Scientist: The target is the ATP-dependent Clp protease proteolytic subunit: MSSRDNSYANTDKKTLFLSDDVDNESIGKLTWSILQQIQEDDEKDEKEKDYKREPIKLYINSYGGSAYEMWGLIDIILNSKTPIYTYCTGSAMSAAFKIFLAGHKRFCYKHSTFMYHQISFWRSGKYQDLVEDREEMDWLNKKIEEYVIDRTNLTKDDIKEIREKKKDFYIHSDKAVKYGIVDEVL

The starting minibinder is: NIPYIYFSIFIQLLIERGITIKRLIEFLKIFKKASKDKNVDELKDFLRKYGFDELIDLADEFGEALKQ

Co-folded model of the target and the binder:
Amino acid sequence: MSSRDNSYANTDKKTLFLSDDVDNESIGKLTWSILQQIQEDDEKDEKEKDYKREPIKLYINSYGGSAYEMWGLIDIILNSKTPIYTYCTGSAMSAAFKIFLAGHKRFCYKHSTFMYHQISFWRSGKYQDLVEDREEMDWLNKKIEEYVIDRTNLTKDDIKEIREKKKDFYIHSDKAVKYGIVDEVL
Amino acid sequence: NIPYIYFSIFIQLLIERGITIKRLIEFLKIFKKASKDKNVDELKDFLRKYGFDELIDLADEFGEALKQ
């Protein structure tokens, strides 16, 4: 595999991008890079008194993808001693929205768009299989809703309405601060 | 890219099983070496050492994928 993406214009190791679908490869690259930067900062803390960690800047322009793989990355971001800031440059939708929300500080631009929607899935099978799938989906849905409520100003009632109306809830930059999605519009 | 895909899978499974960030940093070092050397013996030793024995089969799968 070529390391072409790392070998051209990227001279700042703390500037990272999520510009494609959320999948195992894109999540693996981000997680690898983030952990590498945390390791380097940990080493500098040992060697230098009063070392100040520069933030990792994660630029997001993505419509989302697989929600299952995002939780590992989210937990690493939330627990990182190195500051991690997220920037929406275009779109941060679905799984990418949830990754964006993990940022310790969160930013967007005038033309940025966010989208949240309930989980969706398709399943066919025997009756008992569907009962068990429903129970697992209830747990996952609750986890996602609690995460979004915790990280934003959206209330339980807001989330309930979005779920029950089966809607894609778009948030543009003019409302992003009000809803607690970003700290600042740049 | 085979290493990034397996890395993502391992990270998810390790976090689900309660690995600390400190041990994830150690894991990163071992995973990078296994990827470079195409040899998963140290990776498997790490998994046994910290009680992640159920991921040994995944490590063997990763090792076979690296040989492609």

Colleague: Every structure and outcome here is computed by a prediction model, and no binding has been measured.

Scientist: What happens with Ile15 to Val, in the binder's first helix?

Colleague: Predicted binding is improved, so this becomes the working design. Valine keeps isoleucine's contacts with the target's Gly72, Asp75 and Ile76, while binder Leu24 now reaches target Leu35. The shorter side chain may let the helices settle closer.

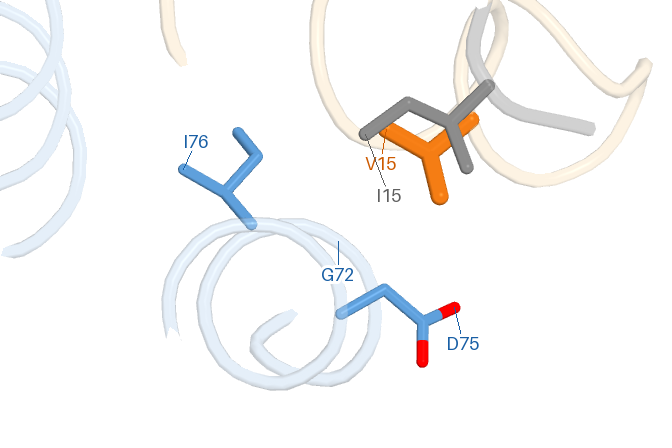
Ile15 to Val near the target's Gly72, Asp75 and Ile76, with the old side chain gray, the new one orange and target residues blue. Dashes in these pictures mark polar contacts in a single prediction; a bond that most other predictions lack is treated as absent in the text.

Scientist: And Leu28 to Ile, in the second helix?

Colleague: That is computed to be strongly unfavorable. Leucine touches the target's Trp32, Leu35 and Gln36, but isoleucine keeps only Trp32, and binder Ser8 loses its hydrogen bond to target Asn24. Branching nearer the backbone probably fits this spot poorly. Leucine stays.

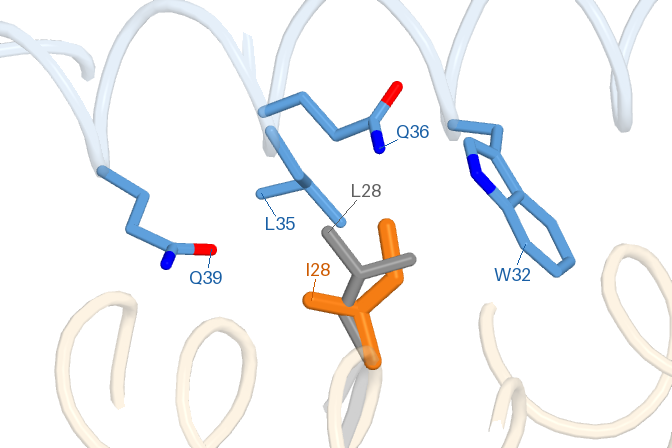
Leu28 to Ile beside the target's Trp32, Leu35, Gln36 and Gln39.

Scientist: What about Tyr4 to Asp, early in the first helix?

Colleague: The predicted effect is sharply negative. Tyrosine lies against the target's Glu25, Gly28, Lys29 and Trp32. Aspartate retains only Lys29 and brings its negative charge near Glu25, so lost packing and repulsion probably both contribute. Binder Gln12 also loses its hydrogen bond to target Gly72.

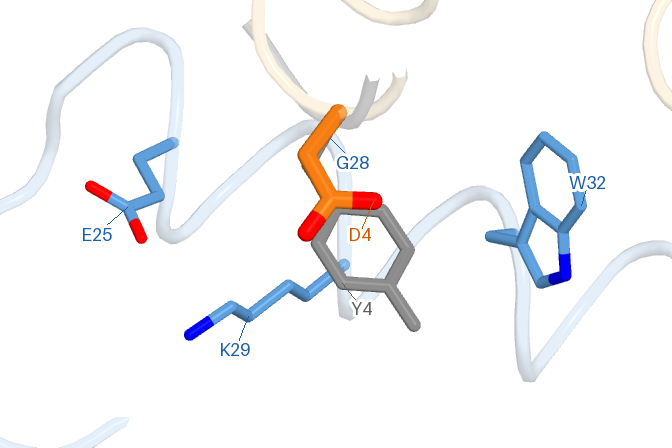
Tyr4 to Asp among the target's Glu25, Gly28, Lys29 and Trp32.

Scientist: Suppose we combine Asn1 to Asp with Lys32 to Trp.

Colleague: The pair is predicted to destabilize the complex greatly. In the working design, the binder's N-terminal Asn1 makes a backbone hydrogen bond to target Glu25, and its second-helix Lys32 rests against target Trp32 and Gln36. The candidate cannot be placed reliably, so neither charge repulsion nor added bulk can be singled out.

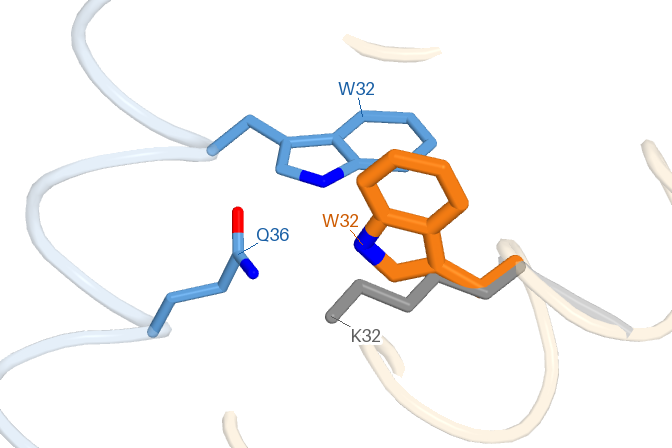
Lys32 to Trp near the target's Trp32 and Gln36, with the candidate overlaid on the earlier pose.

Scientist: How about Phe7 to Arg with Gln12 to Met, both in the first helix?

Colleague: Predicted binding is greatly reduced, and the binder sits differently. Phenylalanine covers the target's Gly28, Thr31, Trp32 and Leu35, whereas arginine hydrogen-bonds to target Asn24. Methionine trades glutamine's bond to the target's Gly72 backbone for contact with its Trp71 and Leu140. A charge may suit phenylalanine's largely nonpolar patch poorly, but either replacement could be responsible.

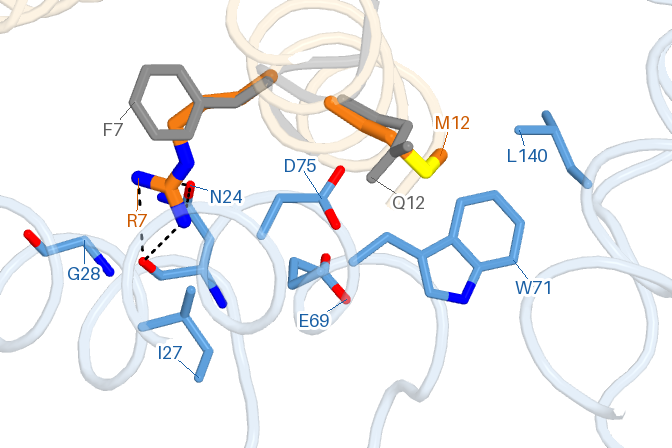
Phe7 to Arg and Gln12 to Met near the target's Asn24, Trp71 and Leu140, with the old binder overlaid on the new pose.

Scientist: What does Ser8 to Gly do in that helix?

Colleague: It is computed to be favorable, and joins Val15 in the working design. Serine hydrogen-bonds to the backbone of target Asn24, while glycine only grazes that residue and target Gly28. Binder Ile9 now meets Asn24, though binder Tyr4 leaves Gly28. A closer approach may be worth more than the hydrogen bond.

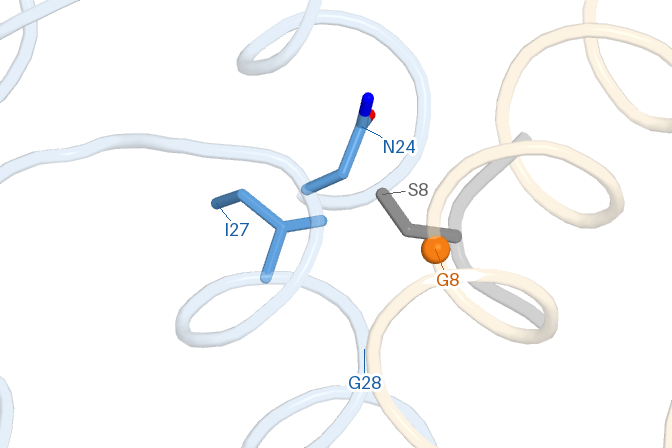
Ser8 to Gly facing the target's Asn24, Ile27 and Gly28.

Scientist: And Asn1 to Ser?

Colleague: Predicted binding is essentially unchanged. Both residues make the backbone hydrogen bond to target Glu25, which may explain the indifference. Asparagine stays.

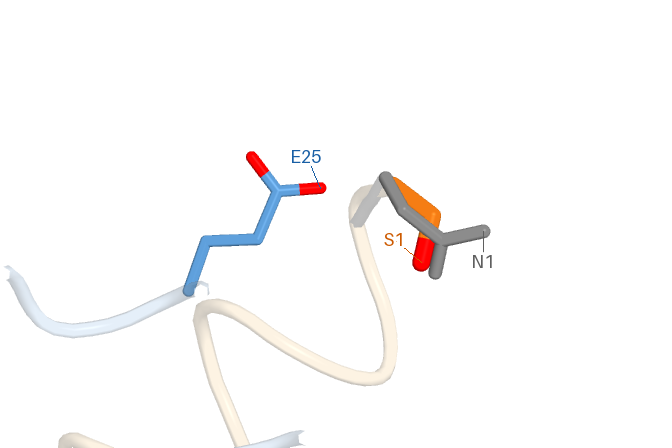
Asn1 to Ser beside the target's Glu25.

Scientist: What about Ile9 to Arg in the first helix, with Ile25 to Phe in the second?

Colleague: Together they are computed to be highly unfavorable. Arginine keeps isoleucine's contact with target Asn24. At binder position 25, phenylalanine retains the target's Ile38 and Gln39 and adds its Leu35. These contacts don't explain the drop.

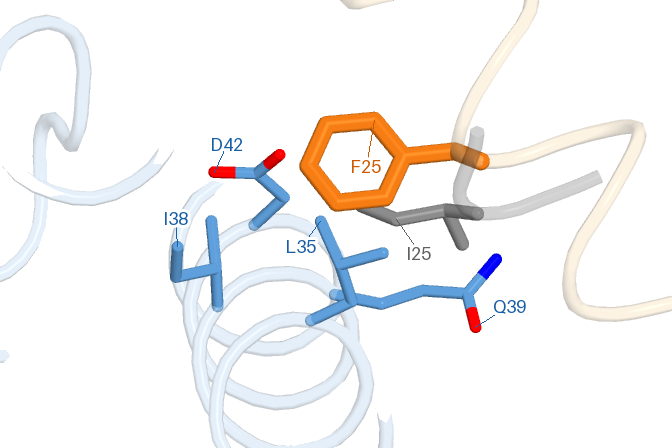
Ile25 to Phe, from the paired candidate, near the target's Leu35, Ile38, Gln39 and Asp42.

Scientist: And Ile25 to Phe alone?

Colleague: The predicted effect is again strongly negative, so this replacement does damage without the arginine. The ring makes the same contacts, and binder Tyr4 gains target Glu25, but binder Ile21 loses target Asn79. The bulk may push the second helix out of position.

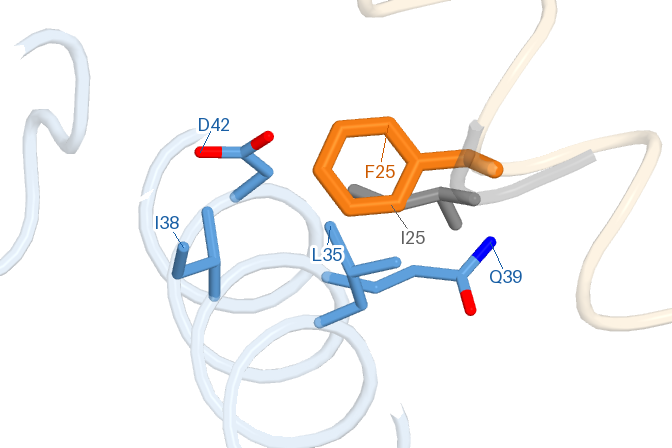
Ile25 to Phe alone, near the target's Leu35, Ile38, Gln39 and Asp42.

Scientist: What of Ile21 to Val, in that same helix?

Colleague: Predicted binding is reduced. Both side chains touch target Asn79, so the contacts give no clear reason, though valine offers less nonpolar surface. Isoleucine stays.

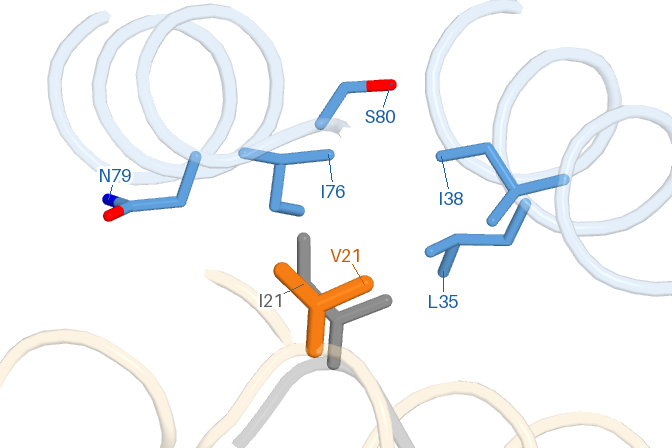
Ile21 to Val near the target's Ile38, Ile76 and Asn79.

Scientist: How does Gln12 to Tyr fare with Leu28 to Ile?

Colleague: That candidate is predicted to destabilize the complex severely. With no dependable placement, there is no telling what remains of glutamine's bond to target Gly72 or leucine's contacts around target Trp32. Isoleucine at binder position 28 already fared badly alone, so tyrosine's share is unknown.

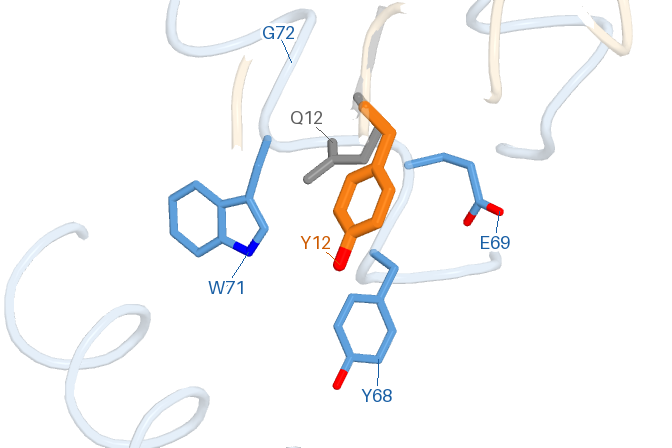
Gln12 to Tyr near the target's Tyr68, Glu69, Trp71 and Gly72.

Scientist: And Lys67 to Asn, in the binder's fourth helix?

Colleague: The predicted effect is neutral. Neither residue has a lasting contact with the target, and lysine is kept.

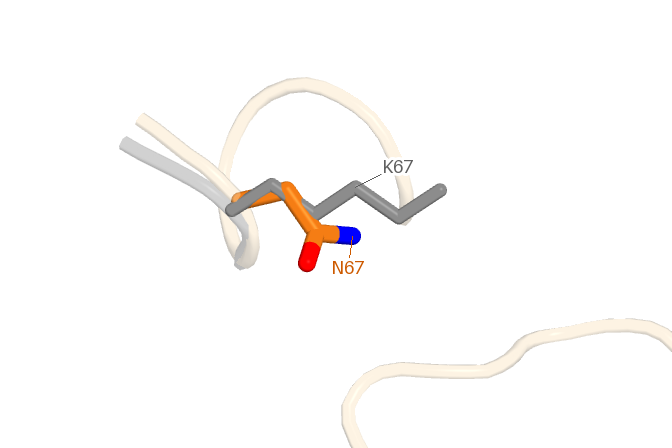
Lys67 to Asn, with no target residue near enough to draw.

Scientist: What about Phe7 to Met with Ile9 to Met?

Colleague: The combination is computed to be unfavorable. Binder Met7 keeps the target's Gly28, Thr31 and Trp32 but misses Leu35, while binder Met9 still touches target Asn24. New contacts appear elsewhere, yet binder Ile21 loses target Asn79. A flexible chain may fill the ring's space less well, though the replacements aren't separated.

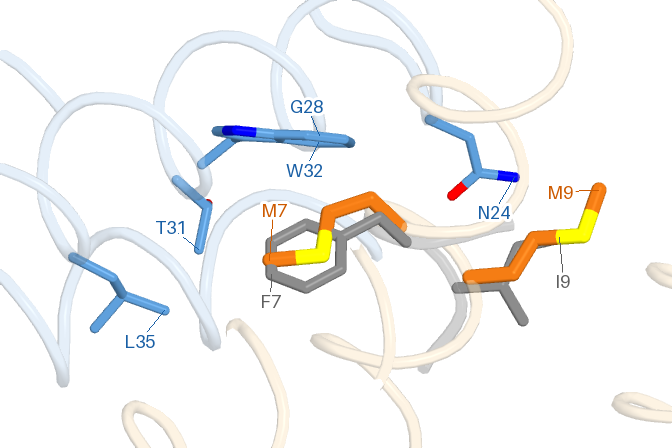
Phe7 to Met and Ile9 to Met near the target's Asn24, Gly28, Thr31, Trp32 and Leu35.

Scientist: And Pro3 to Met with Ile9 to Tyr, both in the first helix?

Colleague: Predicted binding is reduced. Methionine leans on target Trp32, which proline only brushes, tyrosine keeps target Asn24, and binder Tyr4 regains target Gly28. The added contact leaves the decline unexplained.

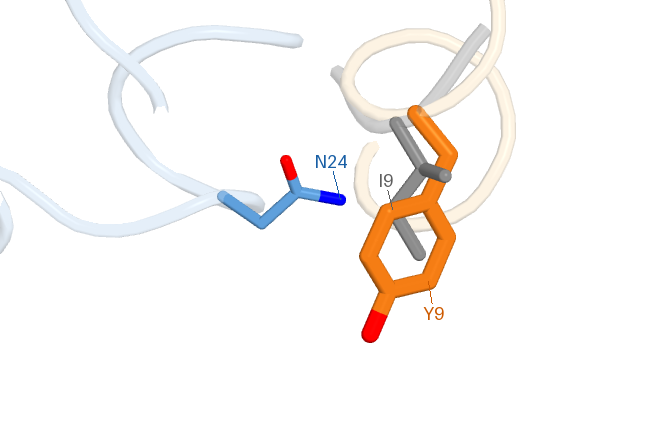
Ile9 to Tyr beside the target's Asn24.

Scientist: What happens with Phe7 to His and Ile25 to Tyr?

Colleague: The predicted effect is heavily negative, and the binder's position becomes uncertain. Histidine puts a more polar ring in place of the one covering target Trp32 and Leu35. Tyrosine resembles the phenylalanine that fared poorly near target Ile38 and Gln39. Either could contribute.

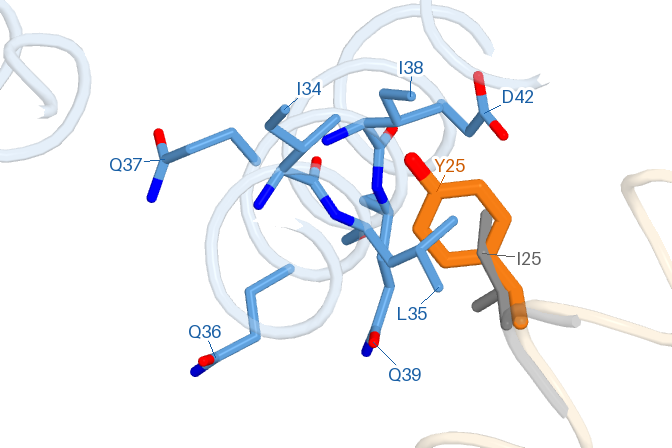
Ile25 to Tyr near the target's Leu35, Ile38 and Gln39, with the candidate overlaid on the earlier pose.

Scientist: How about Ile5 to Thr with Gln12 to Asn, in the first helix?

Colleague: These are predicted to stabilize the complex, and both enter the working design. Threonine only skims target Glu25, where isoleucine rested. Asparagine keeps the hydrogen bond to the target's Gly72 backbone, and also touches target Glu69 and bonds to its backbone. Binder Ile11 gains target Ile76. The shorter amide may fit better, but the credit belongs to the pair.

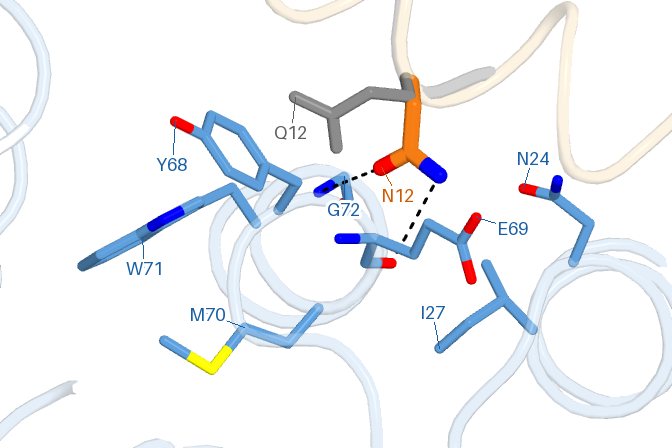
Gln12 to Asn near the target's Glu69, Trp71 and Gly72.

Scientist: Which design comes out best overall?

Colleague: The one carrying Thr5, Gly8, Asn12 and Val15. Its predicted binding is greatly improved over the start, and its interface is modelled with confidence: NIPYTYFGIFINLLVERGITIKRLIEFLKIFKKASKDKNVDELKDFLRKYGFDELIDLADEFGEALKQ

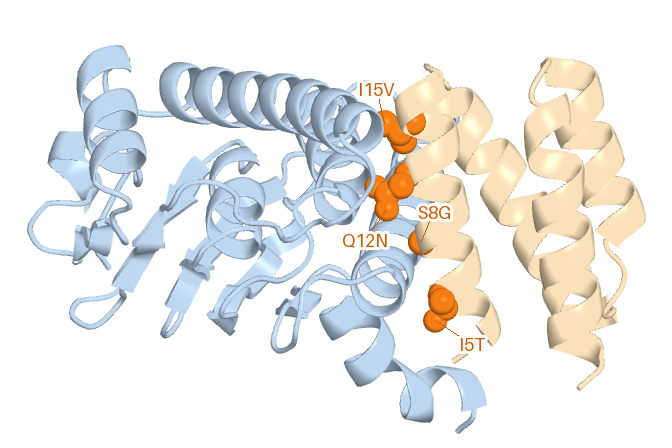
The final complex, with the target pale blue, the binder pale orange and side chains that differ from the start as orange spheres.

Scientist: So what does this target want from a binder?

Colleague: The predictions favor aromatic Tyr4 and Phe7 on the binder's first helix, covering the target's surface around Trp32. On the second helix they favor aliphatic side chains: Leu28 against target Trp32, Leu35 and Gln36, Ile25 against target Ile38 and Gln39, and Ile21 by target Ile76 and Asn79. Small residues are preferred at binder positions 8 and 15. Asn12, bonding to the target's backbone at Glu69 and Gly72, is favored in combination with Thr5.

The predictions argue against aspartate at binder position 4, an aromatic ring at 25, isoleucine at 28 and shortening Ile21. Replacing Phe7 also looks risky, although that evidence comes only from pairs. Throughout, fit seems to matter more than added contact.